Scientist: A glutamate lies among the basic residues of a helix in this nickel-binding protein from Paraburkholderia, facing an antibody Fv.

The target sequence is MSYVVVERSFPTPQSDADLSVVEDRLAACSDLHGIVWKRSVVSIDRMHMICEYEAPDAETVRKVQREGSSVFDHIWSGDVIES

The starting antibody is VH: EVQLVESGGGLIQPGGSLRLSCVVSGFDISKYQISWIRQAPGKGLEWVSVIIGKNSTEYADSVKGRFTISRDSSQNTLYLQMNSLRAEDTAVYYCARLSIDNYAWGQGTLVTVSS VL: DIQMTQSPSPLSASVGDRVTITCQASQDIDDDLNWYQQKPGKAPKLLIHDASTLQAGVPSRFSGSGSGTDFTFTISSLQPEDIATYYCQQFYRLPWTFGGGTKVEIK

The predicted pose of the binder on its target:
Amino acid sequence: MSYVVVERSFPTPQSDADLSVVEDRLAACSDLHGIVWKRSVVSIDRMHMICEYEAPDAETVRKVQREGSSVFDHIWSGDVIES
Amino acid sequence: EVQLVESGGGLIQPGGSLRLSCVVSGFDISKYQISWIRQAPGKGLEWVSVIIGKNSTEYADSVKGRFTISRDSSQNTLYLQMNSLRAEDTAVYYCARLSIDNYAWGQGTLVTVSS
Amino acid sequence: DIQMTQSPSPLSASVGDRVTITCQASQDIDDDLNWYQQKPGKAPKLLIHDASTLQAGVPSRFSGSGSGTDFTFTISSLQPEDIATYYCQQFYRLPWTFGGGTKVEIK
């Protein structure tokens, strides 16, 4: 299992409803592939977002984004450093 | 065993309506994205519509506003409501699970739109 | 929309020949490309996903390569049962689009 980060940019500010569509599209396929959503951080202007997952690897996360027709800029694996 | 079985095709006049069904066994339809894909006689494959997640739907421009995809999870069945049918909608319609590593297609149902 | 241009179409070859089919995407699609085989009167059958990964149960004479915009599908030694139409399909972004198909025939 890896910790995987997905970076997203949007051309317009995203409402809570817009973000809920993103989550809905990803939820079932993520579950099938052992991807667990941990948290998301959306920018104040609501045009940028970071989503964090536990997953088999970054490639599995990338494929799930494509299946859910989700926009992303970058996907990478990392280690968590907490305060 | 995964199976997808389409039905509801037939001959219809232009402007008419048909409802296609895809009965699924071997997996839970609510857990996968399922598409309708069509193939006009002697032609290539064209994606038509998909239902993604609980409530999200997408349509090809050629059918948007005329076709509606839906599902009944209690009956494990996918539907395609086709209204205002045109001659160019004549095709074999497949339902397909186009998931990562989990591809499955039905055998198709023929829709013929002719005067 | 992402357009997929497939060549050649059609293609005639002899049993035992190496057959090569190409598919070009109108934009970079990473490796999000599938190859299907379709025999007359049948639904398409997935052979290769993610450009180069062979589906389980598919004979090893089938292979795929490429990334970005240029993709290649190869049958290393054509067999009589490989008579079919072959399609590429991008899985990068909706609407998912298919190549026009390559009908492979035996001379």
């Amino acid at each position: 299992m890896s910790y995987v980060v997905v970076e997203r940019s949007f051309p317009t500010p995203q409402s809570d409803a817009d973000l809920s569509v993103v989550e809905d599209r990803l939820a079932a396929c993520s579950d099938l592939h052992g991807i667990v959503w941990k948290r998301s951080v959306v920018s104040i202007d609501r045009m940028h977002m970071i989503c964090e997952y536990e997953a088999p690897d970054a490639e599995t996360v990338r494929k799930v984004q494509r299946e859910g027709s989700s926009v992303f800029d970058h996907i990478w694996s990392g280690d968590v450093i907490e305060s | 065993e995964v199976q997808l079985v389409e039905s509801g095709g037939g001959l219809i006049q232009p402007g008419g309506s048909l409802r296609l069904s895809c009965v699924v066994s071997g997996f839970d339809i609510s857990k996968y994205q399922i598409s309708w894909i069509r193939q006009a006689p002697g032609k290539g494959l064209e994606w038509v519509s998909v239902i993604i997640g609980k409530n999200s739907t997408e349509y090809a421009d050629s059918v948007k506003g005329r076709f509606t995809i839906s599902r009944d999870s209690s009956q494990n069945t996918l539907y395609l409501q086709m209204n205002s049918l045109r001659a160019e909608d004549t095709a074999v319609y497949y339902c397909a699970r186009l998931s990562i590593d989990n591809y499955a297609w039905g055998q198709g149902t023929l829709v013929t739109v002719s005067s | 929309d992402i357009q997929m241009t497939q060549s050649p179409s059609p293609l005639s070859a002899s049993v035992g020949d190496r057959v090569t089919i190409t598919c070009q995407a109108s934009q970079d699609i990473d490796d999000d490309l599938n190859w299907y085989q379709q025999k007359p009167g049948k639904a398409p059958k997935l052979l290769i996903h993610d450009a180069s990964t062979l589906q389980a149960g598919v004979p090893s004479r089938f292979s795929g390569s490429g990334s970005g915009t240029d993709f290649t599908f190869t049958i290393s030694s054509l067999q009589p049962e490989d008579i079919a139409t072959y399609y590429c399909q991008q899985f990068y972004r909706l609407p998912w689009t298919f190549g026009g198909g390559t009908k492979v025939e035996i001379k």

How do they meet?

Colleague: All structures and outcomes here come from computation, not experiment. Numbering runs sequentially along each chain. The heavy chain covers that glutamate, target E67, along with target R25, L32 and H33. Light-chain aspartates face target R62, K63 and R66.

Scientist: What happens with heavy L98R, heavy S99D and light F91H?

Colleague: They give a predicted gain and are kept. In CDR-H3, L98 has no stable contact, whereas R98 forms a salt bridge with target E67. Position 99 switches its hydrogen bond from E67 to target H33, and light 91 stays peripheral. Charge pairing plausibly helps, though no replacement is isolated.

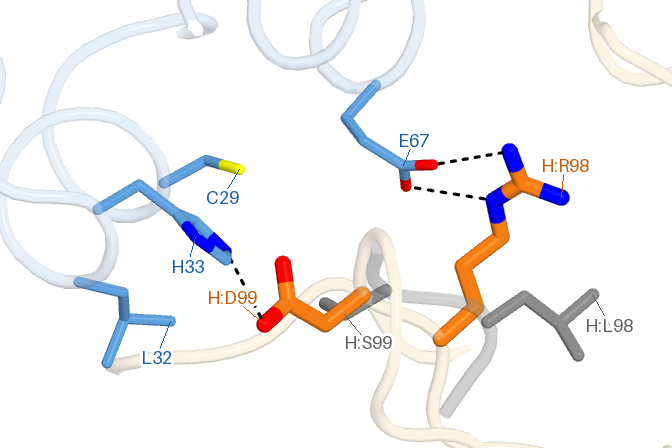
Heavy S99D and L98R by target C29, L32, H33 and E67, with old side chains gray, new ones orange and the target blue. Here and below, any dashes link polar atoms that lie close in one sampled model; the text goes by what most predictions agree on, which may be fewer bonds.

Scientist: From there, what about heavy Q33N, S56D and I100A?

Colleague: The predicted loss is large, and the mutant cannot be placed reliably. I100 lies against target H33, K63, V64 and E67, a surface alanine is probably too small to cover, but the other replacements may contribute.

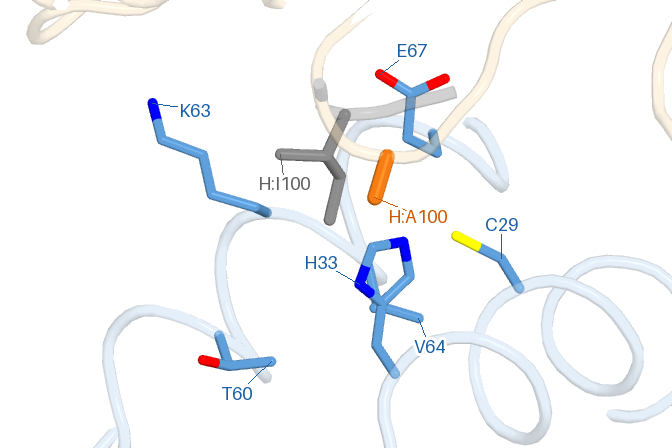
Heavy I100A, laid onto the earlier pose, by target H33, K63, V64 and E67.

Scientist: And heavy S56D with heavy R98L?

Colleague: Again a large predicted loss, with no dependable pose. Leucine cannot keep the salt bridge to target E67, which may matter more than any charge added near target R25.

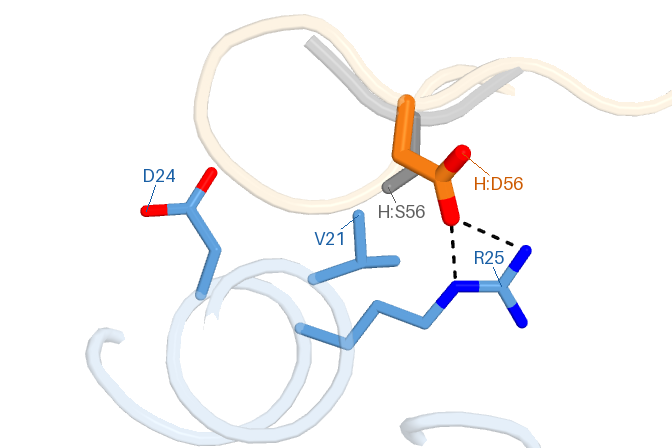
Heavy S56D by target V21, D24 and R25.

Scientist: How do heavy I100K, light D30E and light D50W fare?

Colleague: They bring a predicted loss. K100 gives up contact with target V64, and W50 trades a salt bridge with target K63 for packing against K63 and R66. E30 retains its salt bridges. Adding positive charge and removing negative charge probably suits this basic patch poorly.

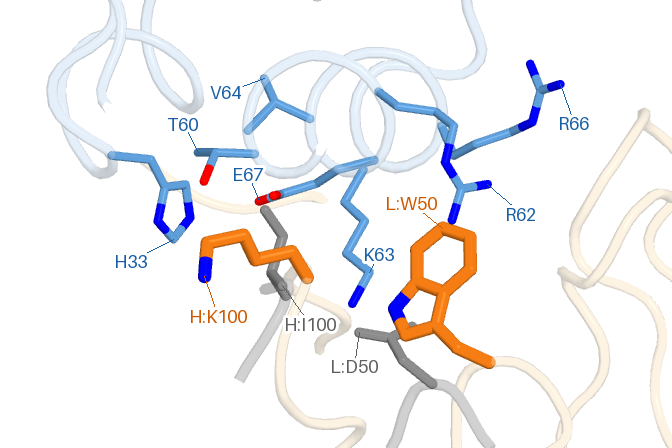
Heavy I100K and light D50W by target H33, K63, V64 and R66.

Scientist: Suppose heavy S56D comes with light D30E.

Colleague: That is a predicted loss too. D56 adds a salt bridge to target R25, and E30 still pairs with target R62 and R66, so the contacts don't explain it.

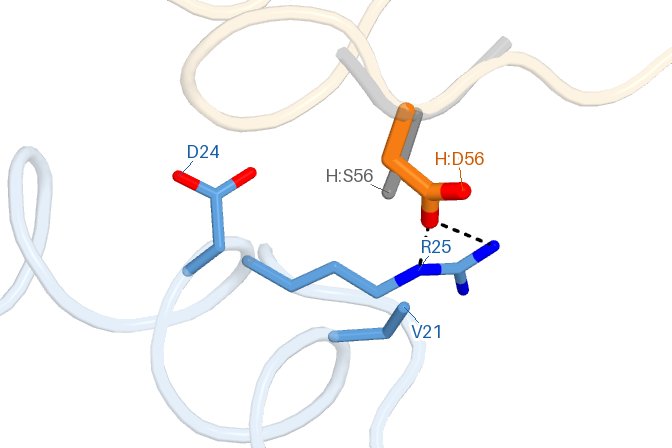
Heavy S56D beside target V21, D24 and R25.

Scientist: What do heavy Q33N and I52F do?

Colleague: A large predicted gain makes this the best design so far. In CDR-H2, F52 meets target R25 and G68 as isoleucine does, but its ring may cover the arginine better. N33 drops a hydrogen bond to the target E67 backbone. Meanwhile heavy S56 and Y103 gain hydrogen bonds to target D24 and E67, respectively. The credit can't be divided.

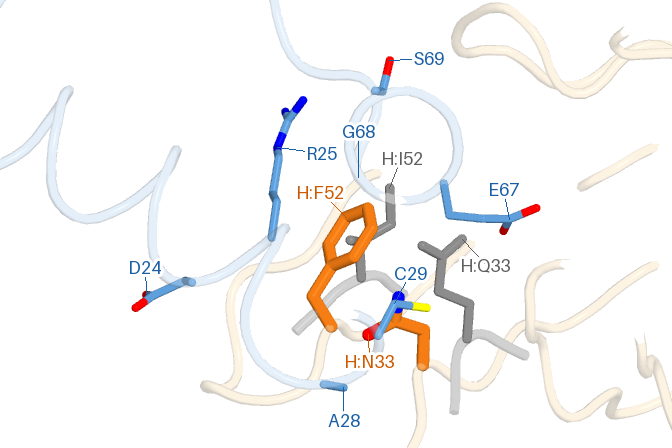
Heavy I52F and Q33N by target R25, A28, E67 and G68.

Scientist: On that design, what about heavy Y32D and S56N?

Colleague: The result is a large predicted loss. Y32 in CDR-H1 rests against target L32, while aspartate only grazes target A28, so losing hydrophobic contact is a likely cost. Position 56 shifts its hydrogen bond from target D24 to R25.

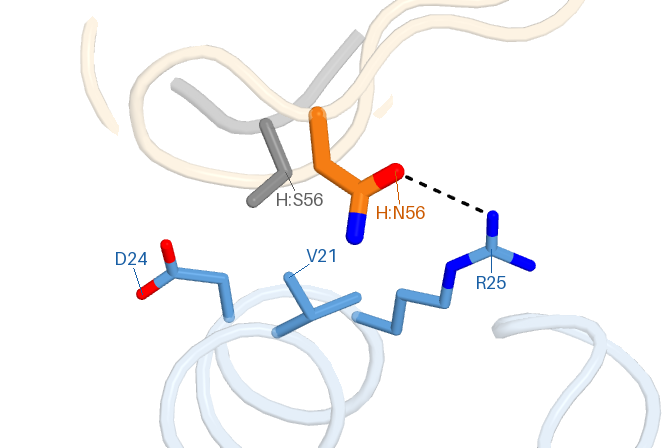
Heavy S56N by target V21, D24 and R25.

Scientist: And heavy Y32L, heavy E58R and light D30E?

Colleague: Another large predicted loss, with the pose left uncertain. E58 forms a salt bridge with target R25, which arginine would be expected to repel. The tyrosine ring beside target L32 goes as well.

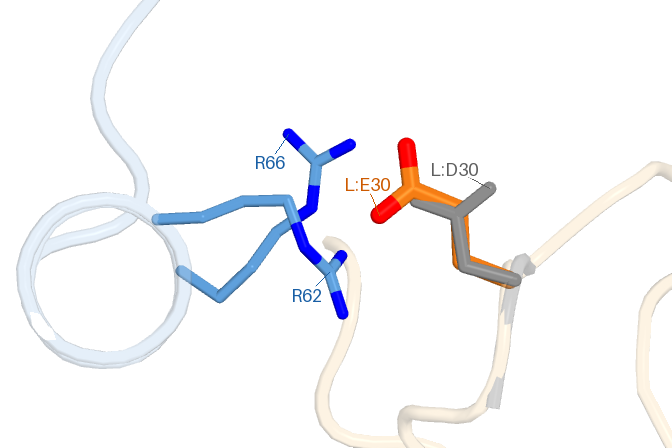
Light D30E, laid onto the earlier pose, by target R62 and R66.

Scientist: What comes of light D32L and Y92E?

Colleague: A predicted loss follows. Leucine still touches target R66 but forfeits the aspartate's salt bridges to R62, K63 and R66. In CDR-L3, E92 loses the tyrosine's contact with R66 and forms no charge pair in exchange.

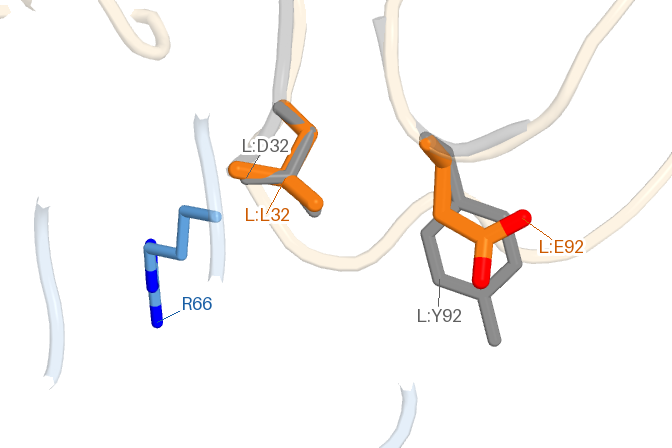
Light D32L and Y92E by target R66, with the old binder laid onto the new pose.

Scientist: How about heavy Y103N with light D32F?

Colleague: This pair yields a predicted gain and becomes the best design so far. F32 in CDR-L1 exchanges salt bridges for packing across target R62, K63 and R66, and aromatic rings often suit such long, positive side chains. N103 loses the hydrogen bond to target E67, but heavy R98 now nestles against that glutamate and heavy I100 reaches target C29. Either replacement could be responsible.

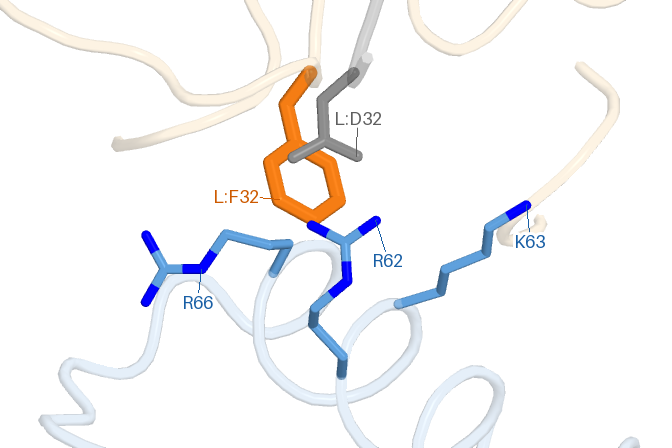
Light D32F by target R62, K63 and R66.

Scientist: Building on that, what of heavy Y32I, heavy D99V and light Y92W?

Colleague: They cause a large predicted loss. Isoleucine lets go of target L32, valine loses the hydrogen bond to target H33, and tryptophan leaves target R66. Heavy F27 picks up L32, apparently without compensating.

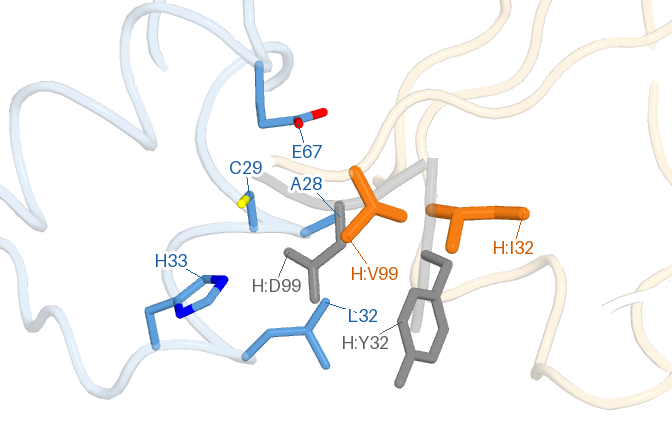
Heavy D99V and Y32I by target A28, L32, H33 and E67.

Scientist: And heavy F52V with light Y92R?

Colleague: The mutant shows a predicted loss. Valine still touches target R25, though with less surface to offer. R92 loses both the packing and the backbone hydrogen bond with target R66, perhaps through charge repulsion.

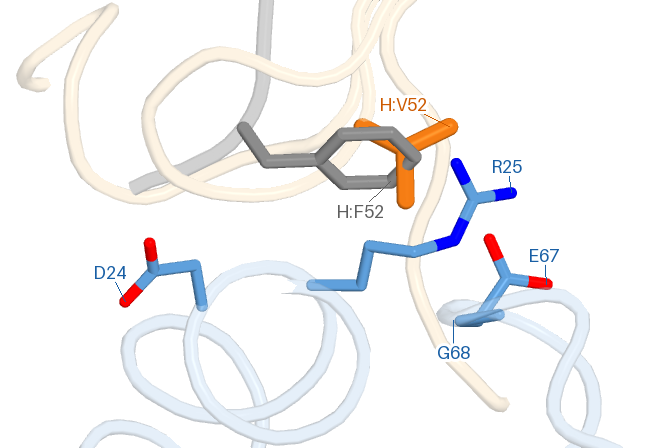
Heavy F52V by target D24, R25, E67 and G68.

Scientist: What about heavy K31R with light Y92F?

Colleague: The prediction is essentially unchanged, so neither is kept. R31 gains a salt bridge to target D31 and contact with target L32, without evident benefit. F92 preserves the tyrosine's contacts with target R66, suggesting the hydroxyl is dispensable.

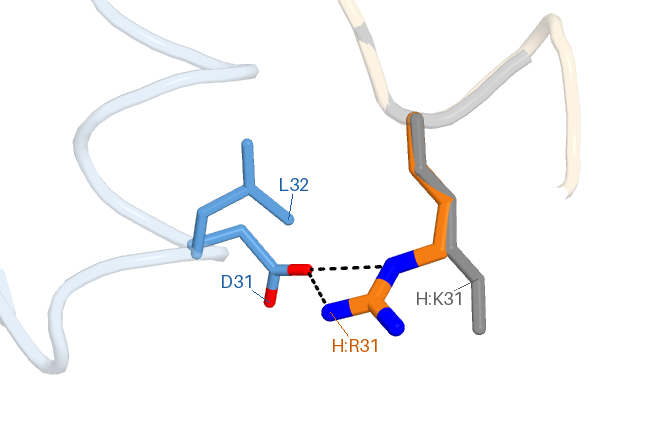
Heavy K31R by target D31 and L32.

Scientist: How do heavy F52T, D99L and I100V turn out?

Colleague: They give a large predicted loss and no trustworthy pose. Together they remove the ring at target R25 and the hydrogen-bond partner of target H33, and shorten the side chain touching target C29 and V64. Any of these could matter.

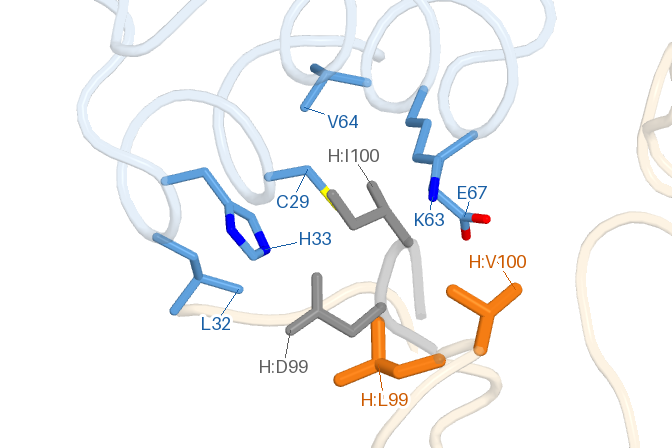
Heavy I100V and D99L, laid onto the earlier pose, by target C29, H33, K63 and V64.

Scientist: And light D50T with light L94F?

Colleague: There is a predicted loss. Threonine in CDR-L2 cannot form the salt bridge to target K63. F94 still lies against target S69, but the backbone hydrogen bond there disappears.

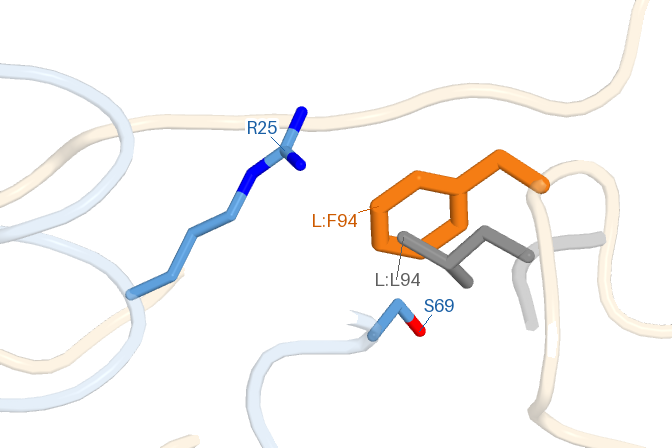
Light L94F by target R25 and S69.

Scientist: What do heavy R98Y and light F32L give?

Colleague: A large predicted loss. Tyrosine only brushes target E67, leaving no salt bridge, and leucine retains target R66 but loses R62 and K63. Both changes echo earlier losses at these positions.

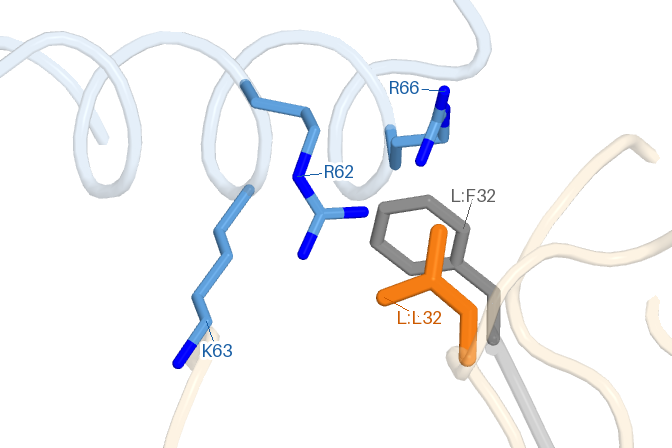
Light F32L by target R62, K63 and R66.

Scientist: Which design is best overall?

Colleague: The one carrying heavy Q33N, I52F, L98R, S99D and Y103N with light D32F and F91H. It shows a large predicted gain over the start, with a confidently modelled interface.

Its sequence is VH: EVQLVESGGGLIQPGGSLRLSCVVSGFDISKYNISWIRQAPGKGLEWVSVIFGKNSTEYADSVKGRFTISRDSSQNTLYLQMNSLRAEDTAVYYCARRDIDNNAWGQGTLVTVSS VL: DIQMTQSPSPLSASVGDRVTITCQASQDIDDFLNWYQQKPGKAPKLLIHDASTLQAGVPSRFSGSGSGTDFTFTISSLQPEDIATYYCQQHYRLPWTFGGGTKVEIK

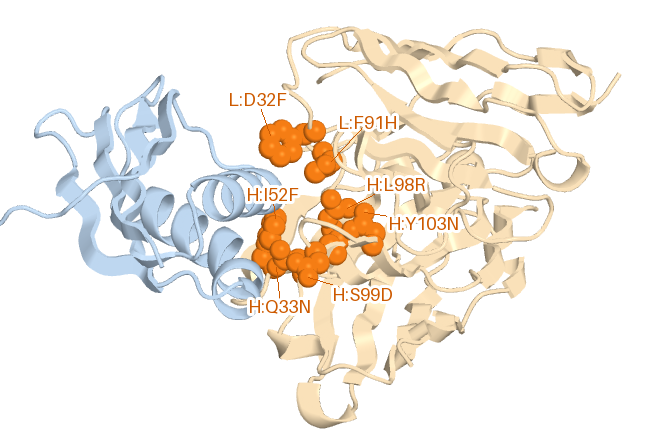
The final complex, target pale blue and antibody pale orange, with changed side chains as orange spheres.

Scientist: So what does this target want?

Colleague: The predictions favor arginine at heavy 98 for target E67, aspartate at heavy 99 for target H33, and isoleucine at heavy 100 against target C29, K63 and V64. They favor rings at heavy 52 for target R25, heavy 32 for target L32, light 32 for the basic patch, and light 92, either tyrosine or phenylalanine, for target R66. Heavy E58 and light D30 and D50 supply complementary charge, while heavy S56 hydrogen-bonds to target D24.

Because the replacements come in groups, each preference is an inference. The predictions argue against swapping those rings for aliphatic or charged side chains, shrinking heavy 100, putting positive charge opposite the target's basic residues, or assuming that an extra salt bridge always helps.